# Minibinder mutants against a DUF4214 domain-containing protein

The target is a DUF4214 domain-containing protein from Burkholderiales.

Target sequence: MHLRQALLEGCAMAIISGKFGGSENITGTLGDDTIFPYTGFDLIDGGAGLDTVSAAFSRANVAFTKRNGLTTMDLVSGASTANTQWRLKNVERVSFDDGGVALDLLATQAAGKAALLIGAAAGAATLKDQLITGAVIRYFDSGATLLDGANALVGSGIIAGFAGGSDNTAFVNLLYRNLFDTAPSAETTAQLTALLDSNAYTQASLLASAAALQLNQDHIHLVGLQTTGLYFF

Starting binder sequence: MSSRERREKFFRRLERIMKVLRRKPGEAAFKLYNIADVLYAFYRKGRISDESVEEAEKRLQEMIDEGGFPDEDFED

Modelled complex:
Amino acid sequence: MHLRQALLEGCAMAIISGKFGGSENITGTLGDDTIFPYTGFDLIDGGAGLDTVSAAFSRANVAFTKRNGLTTMDLVSGASTANTQWRLKNVERVSFDDGGVALDLLATQAAGKAALLIGAAAGAATLKDQLITGAVIRYFDSGATLLDGANALVGSGIIAGFAGGSDNTAFVNLLYRNLFDTAPSAETTAQLTALLDSNAYTQASLLASAAALQLNQDHIHLVGLQTTGLYFF
Amino acid sequence: MSSRERREKFFRRLERIMKVLRRKPGEAAFKLYNIADVLYAFYRKGRISDESVEEAEKRLQEMIDEGGFPDEDFED
Repeated sequence: MHLRQALLEGCAMAIISGKFGGSENITGTLGDDTIFPYTGFDLIDGGAGLDTVSAAFSRANVAFTKRNGLTTMDLVSGASTANTQWRLKNVERVSFDDGGVALDLLATQAAGKAALLIGAAAGAATLKDQLITGAVIRYFDSGATLLDGANALVGSGIIAGFAGGSDNTAFVNLLYRNLFDTAPSAETTAQLTALLDSNAYTQASLLASAAALQLNQDHIHLVGLQTTGLYFF
Repeated sequence: MSSRERREKFFRRLERIMKVLRRKPGEAAFKLYNIADVLYAFYRKGRISDESVEEAEKRLQEMIDEGGFPDEDFED
């Protein structure tokens, strides 16, 4: 293998295996890791990078909680329930037989940005659609900013498709309904539309700004998602 | 062309675009693939209305042109 190729492959993935049973400390590299802890009571620190823990379980058979500041996954049903608990530090994803769970849900992290943008652009209930959620998470895995994502949704016509038009008034009505679950007043519509008509904001910059607001974070229940994980395909 | 026929044509074009771009190297192909993936997911879930397909087609073609991809790349 050529040295350049080996360095690129090393940066792209490292595979780390634990052991069956017992209790282990498993530590990742500075790169993107895939970790197979197997059974047992393991402490797993993924380190830097986008790190995935791989589980040969169904997502329905585990429970995620927070204990002492760490995300904890317990195997709570299925064939062998007694002997698996993972304490997860610096782990972004858990891959299961039937899909993924994203744990990188701070507002600045990829899955957090995905959740925020989906809430503002498509409504909080859309986070239950695992195909949509997965596509948006993968988009942000590239390192895109929230504004980049907003520009992509506006530029691709997705926002106009939701709003029923590309005009600023249709956009404002869409955004307001997604954040507040109700139609804006005529006064509010005029005030928000003026931000776009005056070029103080573009549709994308207003969408990104709204997605980042505490009110959107509360409306999508981002703190709750940080405990349970965000399920995706 | 009817709105139903345009919608079906757009959906098949999206599938072809994603299939081709998955194999292409480079940042432009990667970015367009990711946008197409999001659009496809929303379209499959009925979140893009039939009336909006014409605008979505136009904007997708603009992104293809901006990325420097000739239309021949996405034909059978």

All structures and all effects of sequence changes described here are computed, not measured.

## N34->L

The N34->L mutant is predicted to bind the target better than the starting design, which serves as the first reference. In binder helix 2, N34 rests against target Y139. Leucine keeps that contact and also reaches target R138, although binder F30 loses touch with target S142. A nonpolar side chain probably suits the tyrosine ring and the aliphatic stem of the arginine better than an amide does. This mutant becomes the reference.

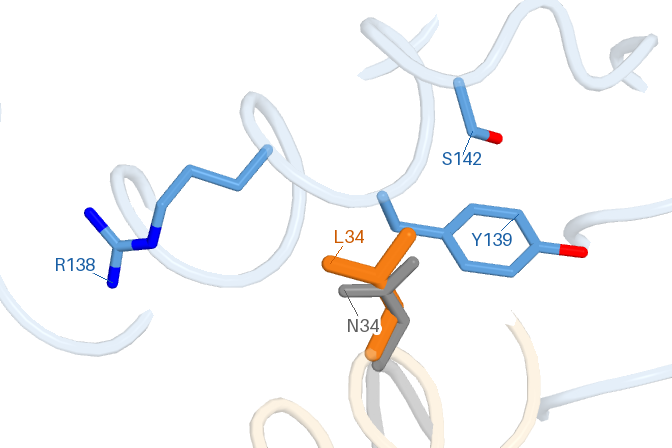
N34->L beside target R138, Y139 and S142, with the old side chain in gray, the new one in orange and target residues in blue. These views use one predicted model apiece and draw its polar contacts as dashes; the discussion ignores those that don't recur across predictions.

## F42->H

Against the reference, F42->H is predicted to make a far poorer binder. F42, in helix 2, sits among target A122, I132, I158 and F162. Histidine makes no stable contact with the target, and the binder adopts a different pose. Its smaller, polar ring is probably a poor match for this hydrophobic pocket. F42 is retained.

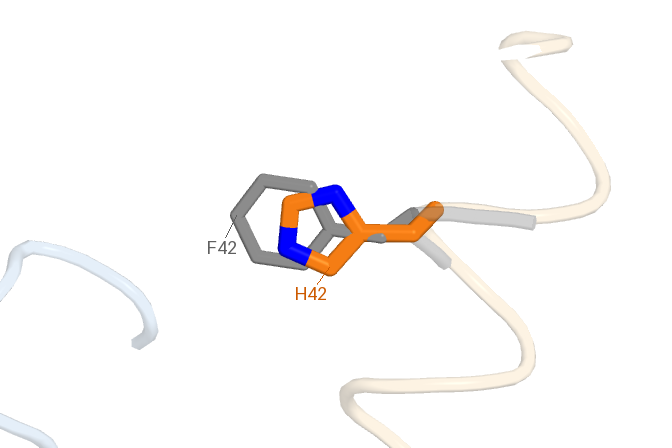
F42->H in superposed models, with no target residue near enough to be drawn.

## L34->M

With L34->M, the binder is expected to hold the target much less firmly. Methionine lies against target R138 and Y139 just as leucine does, so the contacts do not explain the drop. The more compact, less flexible leucine may simply fit this surface better, and it stays.

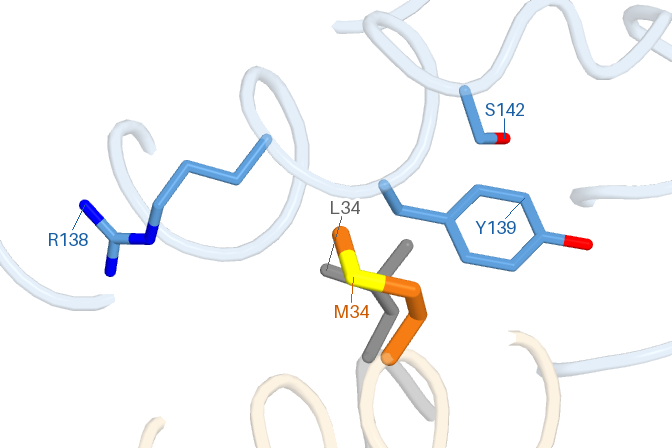
L34->M beside target R138, Y139 and S142.

## V38->N

The change V38->N seems to hurt predicted binding severely. V38, in helix 2, nestles against target A135 and V136. The mutant cannot be placed reliably on the target, so its contacts are unknown. A likely cause is the cost of burying an amide against side chains that offer no hydrogen-bond partner. V38 is kept.

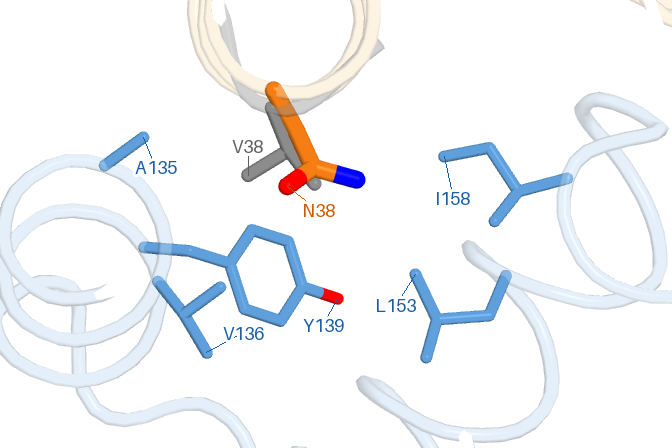
V38->N overlaid on the reference pose, with target A135, V136, Y139, L153 and I158.

## R59->H

The R59->H mutant is predicted to be less able to bind the target. R59, in helix 3, lies along target G155, S156 and G157 and hydrogen-bonds to the backbone of target V154. Histidine covers the same stretch but bonds to the G155 backbone instead. The longer, charged arginine may be better suited to reaching exposed backbone carbonyls here. The reference is unchanged.

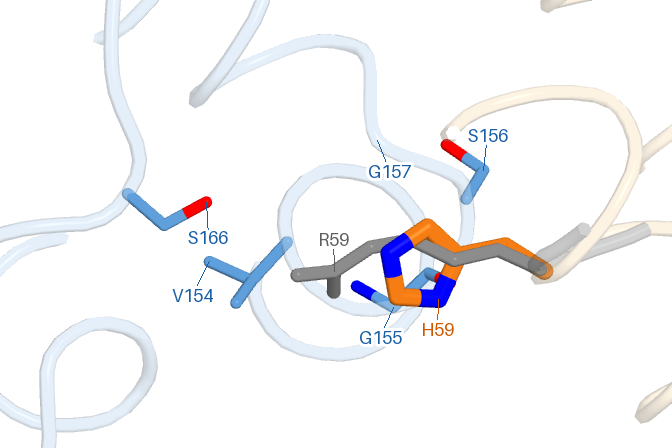
R59->H with target V154, G155, S156, G157 and S166.

## E55->L

Relative to the reference, E55->L gives a much poorer binder in the prediction. E55, in helix 3, has no persistent target contact. Leucine reaches target G157, and binder S52 gains a hydrogen bond to the backbone of target G161. However, binder I35 and M63 part from target A152 and S156, respectively, and binder R59 loses its bond to target V154. The new contacts may come at the expense of how the helices sit on the target. The change is dropped.

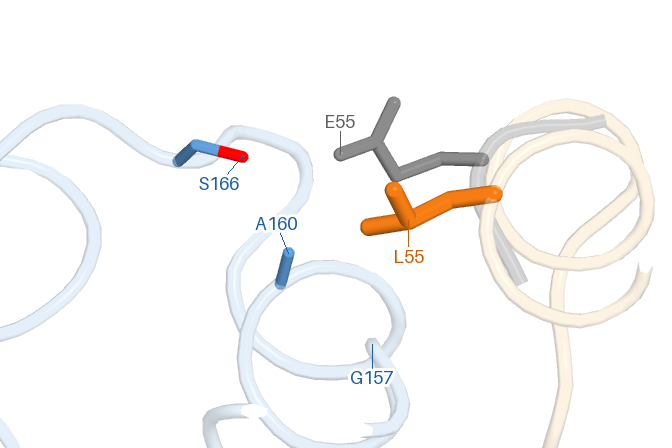
E55->L near target G157, A160 and S166.

## R47->S

With R47->S, the modelled binder holds the target less firmly. From the loop after helix 2, R47 hydrogen-bonds to target T126 and the backbone of target A122, and leans on T126 and F162. Serine keeps only the F162 contact. Binder F42 also loses target A122, and binder K45 loses target L131. Serine is presumably too short to make the bonds that anchor this loop. R47 remains.

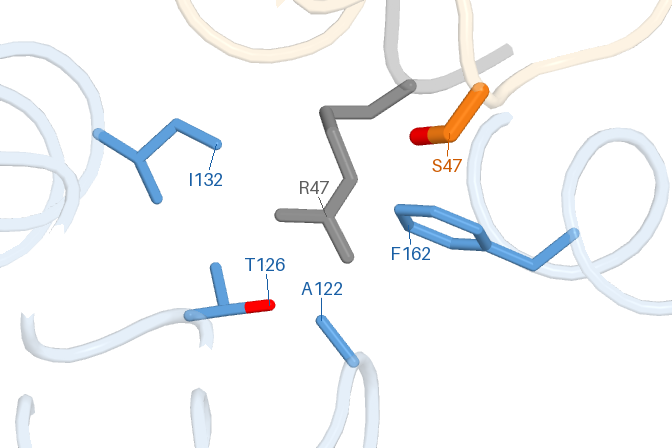
R47->S with target A122, T126, I132 and F162.

## R47->E

R47->E appears to weaken predicted binding greatly. Glutamate makes neither of the arginine's hydrogen bonds and only grazes target F162. The pose shifts, and binder I35, V38 and F42 lose contact with target A152, V136 and A122, respectively. A carboxylate cannot donate a hydrogen bond to a backbone carbonyl, and its charge may also be unwelcome near target D129. The reference stands.

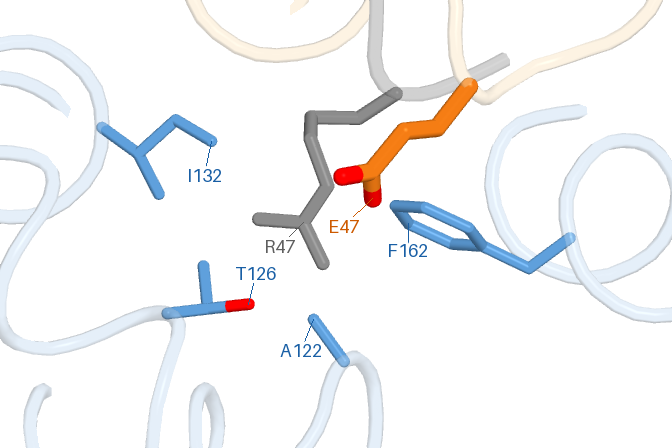
R47->E with target A122, T126, I132 and F162.

## E55->S

The E55->S mutant is expected to bind the target less well. Neither glutamate nor serine makes a lasting target contact, so the contacts offer no explanation. Since both leucine and serine fare worse here, the glutamate's charge may help indirectly, perhaps by stabilizing the binder. E55 is retained.

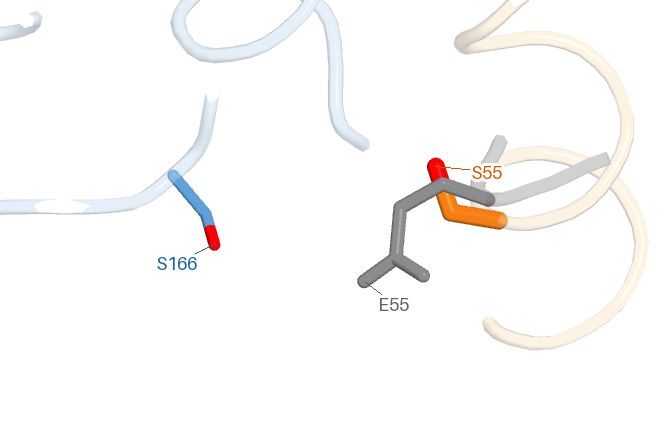
E55->S near target S166.

## R47->W

Compared with the reference, R47->W is predicted to yield a poorer binder. Tryptophan lies against target T126, I132 and F162, but the hydrogen bonds to A122 and T126 are gone, and binder A41 loses target L131. Extra hydrophobic contact apparently does not make up for the arginine's polar anchoring. The change is not carried forward.

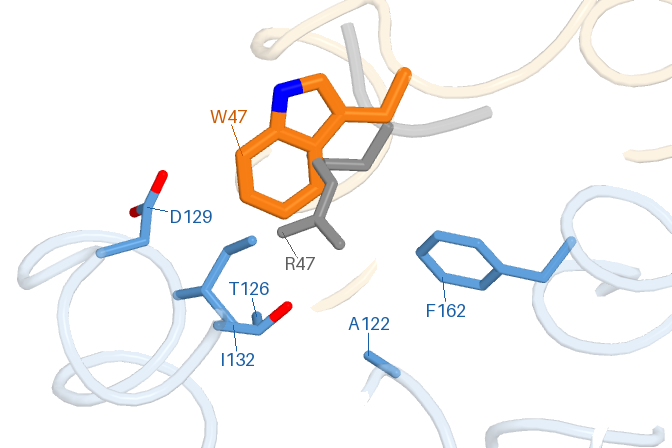
R47->W with target A122, T126, D129, I132 and F162.

## A56->N

With A56->N, the binder is predicted to hold the target more firmly. A56, in helix 3, only brushes target S156, whereas asparagine hydrogen-bonds to the backbone of target S156 and G157. Binder M63 gains contact with target G155, while binder R47 loses its contact with target F162. This glycine-rich stretch of the target leaves its backbone accessible, which probably rewards a short amide. The mutant, carrying L34 and N56, is the new reference.

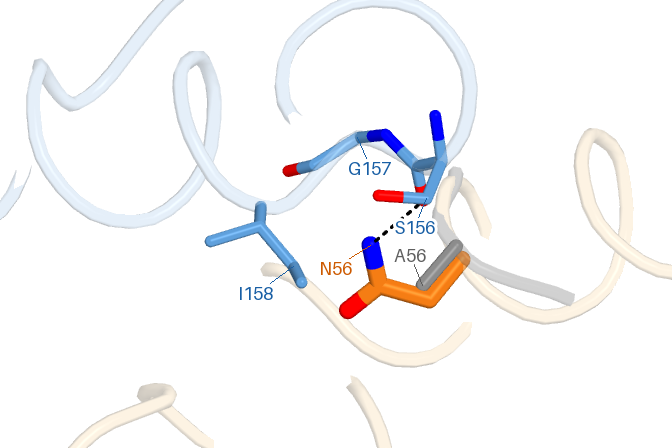
A56->N beside target S156, G157 and I158.

## R47->H

The change R47->H seems to harm computed binding badly. Histidine touches target I132 and F162 but forms neither hydrogen bond, to A122 or to T126, and binder A41 again loses target L131. Every replacement tried at this position gives up both bonds, suggesting that arginine's reach and donor groups are what matter. R47 is kept.

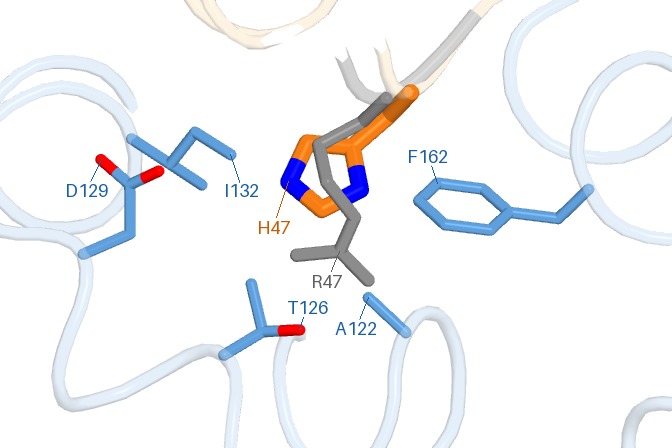
R47->H with target A122, T126, D129, I132 and F162.

## F42->L

The F42->L mutant is predicted to be far less able to bind the target. It has no dependable pose, so nothing can be seen to replace the phenylalanine's contacts with target A122, I132, I158 and F162. Leucine is nonpolar but smaller and not flat, which suggests that hydrophobicity alone does not satisfy this pocket. F42 stays.

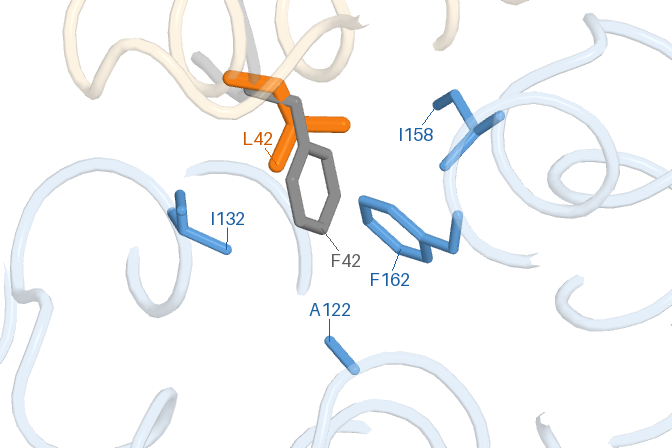
F42->L overlaid on the reference pose, with target A122, I132, I158 and F162.

## F42->I

Against the reference, F42->I is expected to give a much poorer binder. The binder settles in another pose, in which isoleucine has no consistent target contact. Together with the histidine and leucine mutants, this implies that the pocket prefers a side chain that is large, aromatic and nonpolar all at once. The reference is unchanged.

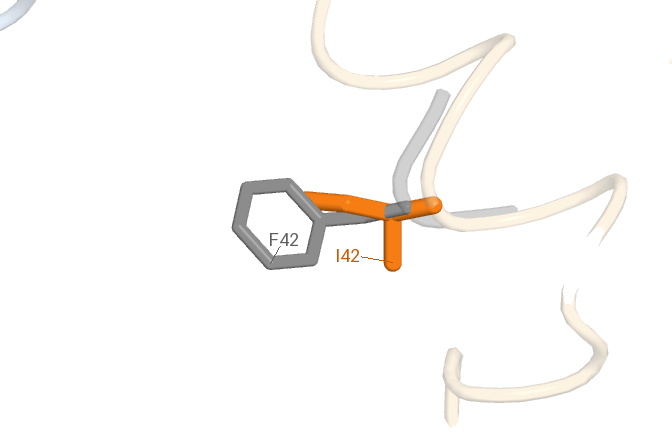
F42->I in superposed models, with no target residue near enough to be drawn.

## K45->R

With K45->R, the binder holds the target more firmly in the prediction. K45, in helix 2, lies against target D129, L131 and I132 and forms a salt bridge with D129. Arginine preserves all of these, so the contacts alone do not account for the gain. Its planar guanidinium may pair with the carboxylate in a better geometry. The change is carried forward.

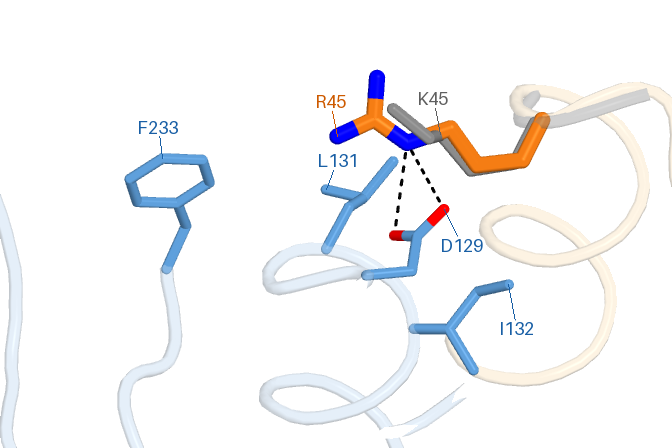
K45->R with target D129, L131, I132 and F233.

## Final design

The best design combines N34->L, A56->N and K45->R. It is predicted to bind far better than the starting design, and its interface is modelled with confidence.

Final binder sequence: MSSRERREKFFRRLERIMKVLRRKPGEAAFKLYLIADVLYAFYRRGRISDESVEENEKRLQEMIDEGGFPDEDFED

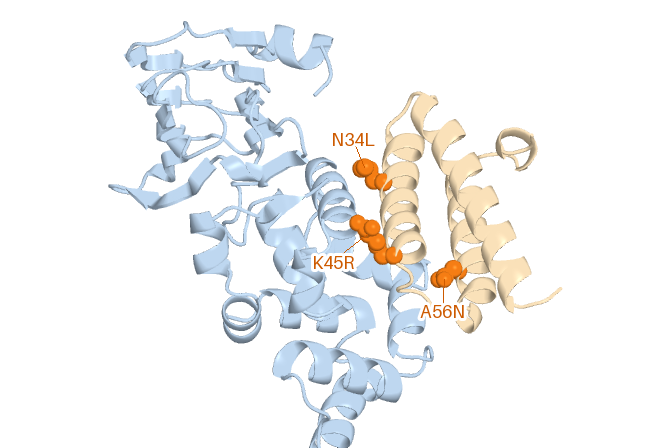
The whole final complex, with the target in pale blue, the binder in pale orange and side chains that differ from the start as orange spheres.

## What the target favors

The predictions favor a nonpolar face on binder helix 2. F42 fills the pocket formed by target A122, I132, I158 and F162, and V38 meets target A135 and V136. At position 34, leucine is preferred over asparagine and methionine against target R138 and Y139. Binder I35, L39, A41, R44 and I48 add further packing, and binder D37 forms a salt bridge with target R138, but none of these was varied.

Around this core, the predictions favor well-placed hydrogen-bond donors. R45 pairs with target D129, and R47 bonds to target T126 and the A122 backbone. On helix 3, N56 bonds to the backbone of target S156 and G157, while R59 and M63 lie along target G155 and S156.

The changes predicted to be best avoided are smaller or polar side chains at binder position 42, an amide at 38, histidine at 59, and replacement of R47, whether by a small, acidic or aromatic residue. E55 is also best kept, although it makes no stable target contact.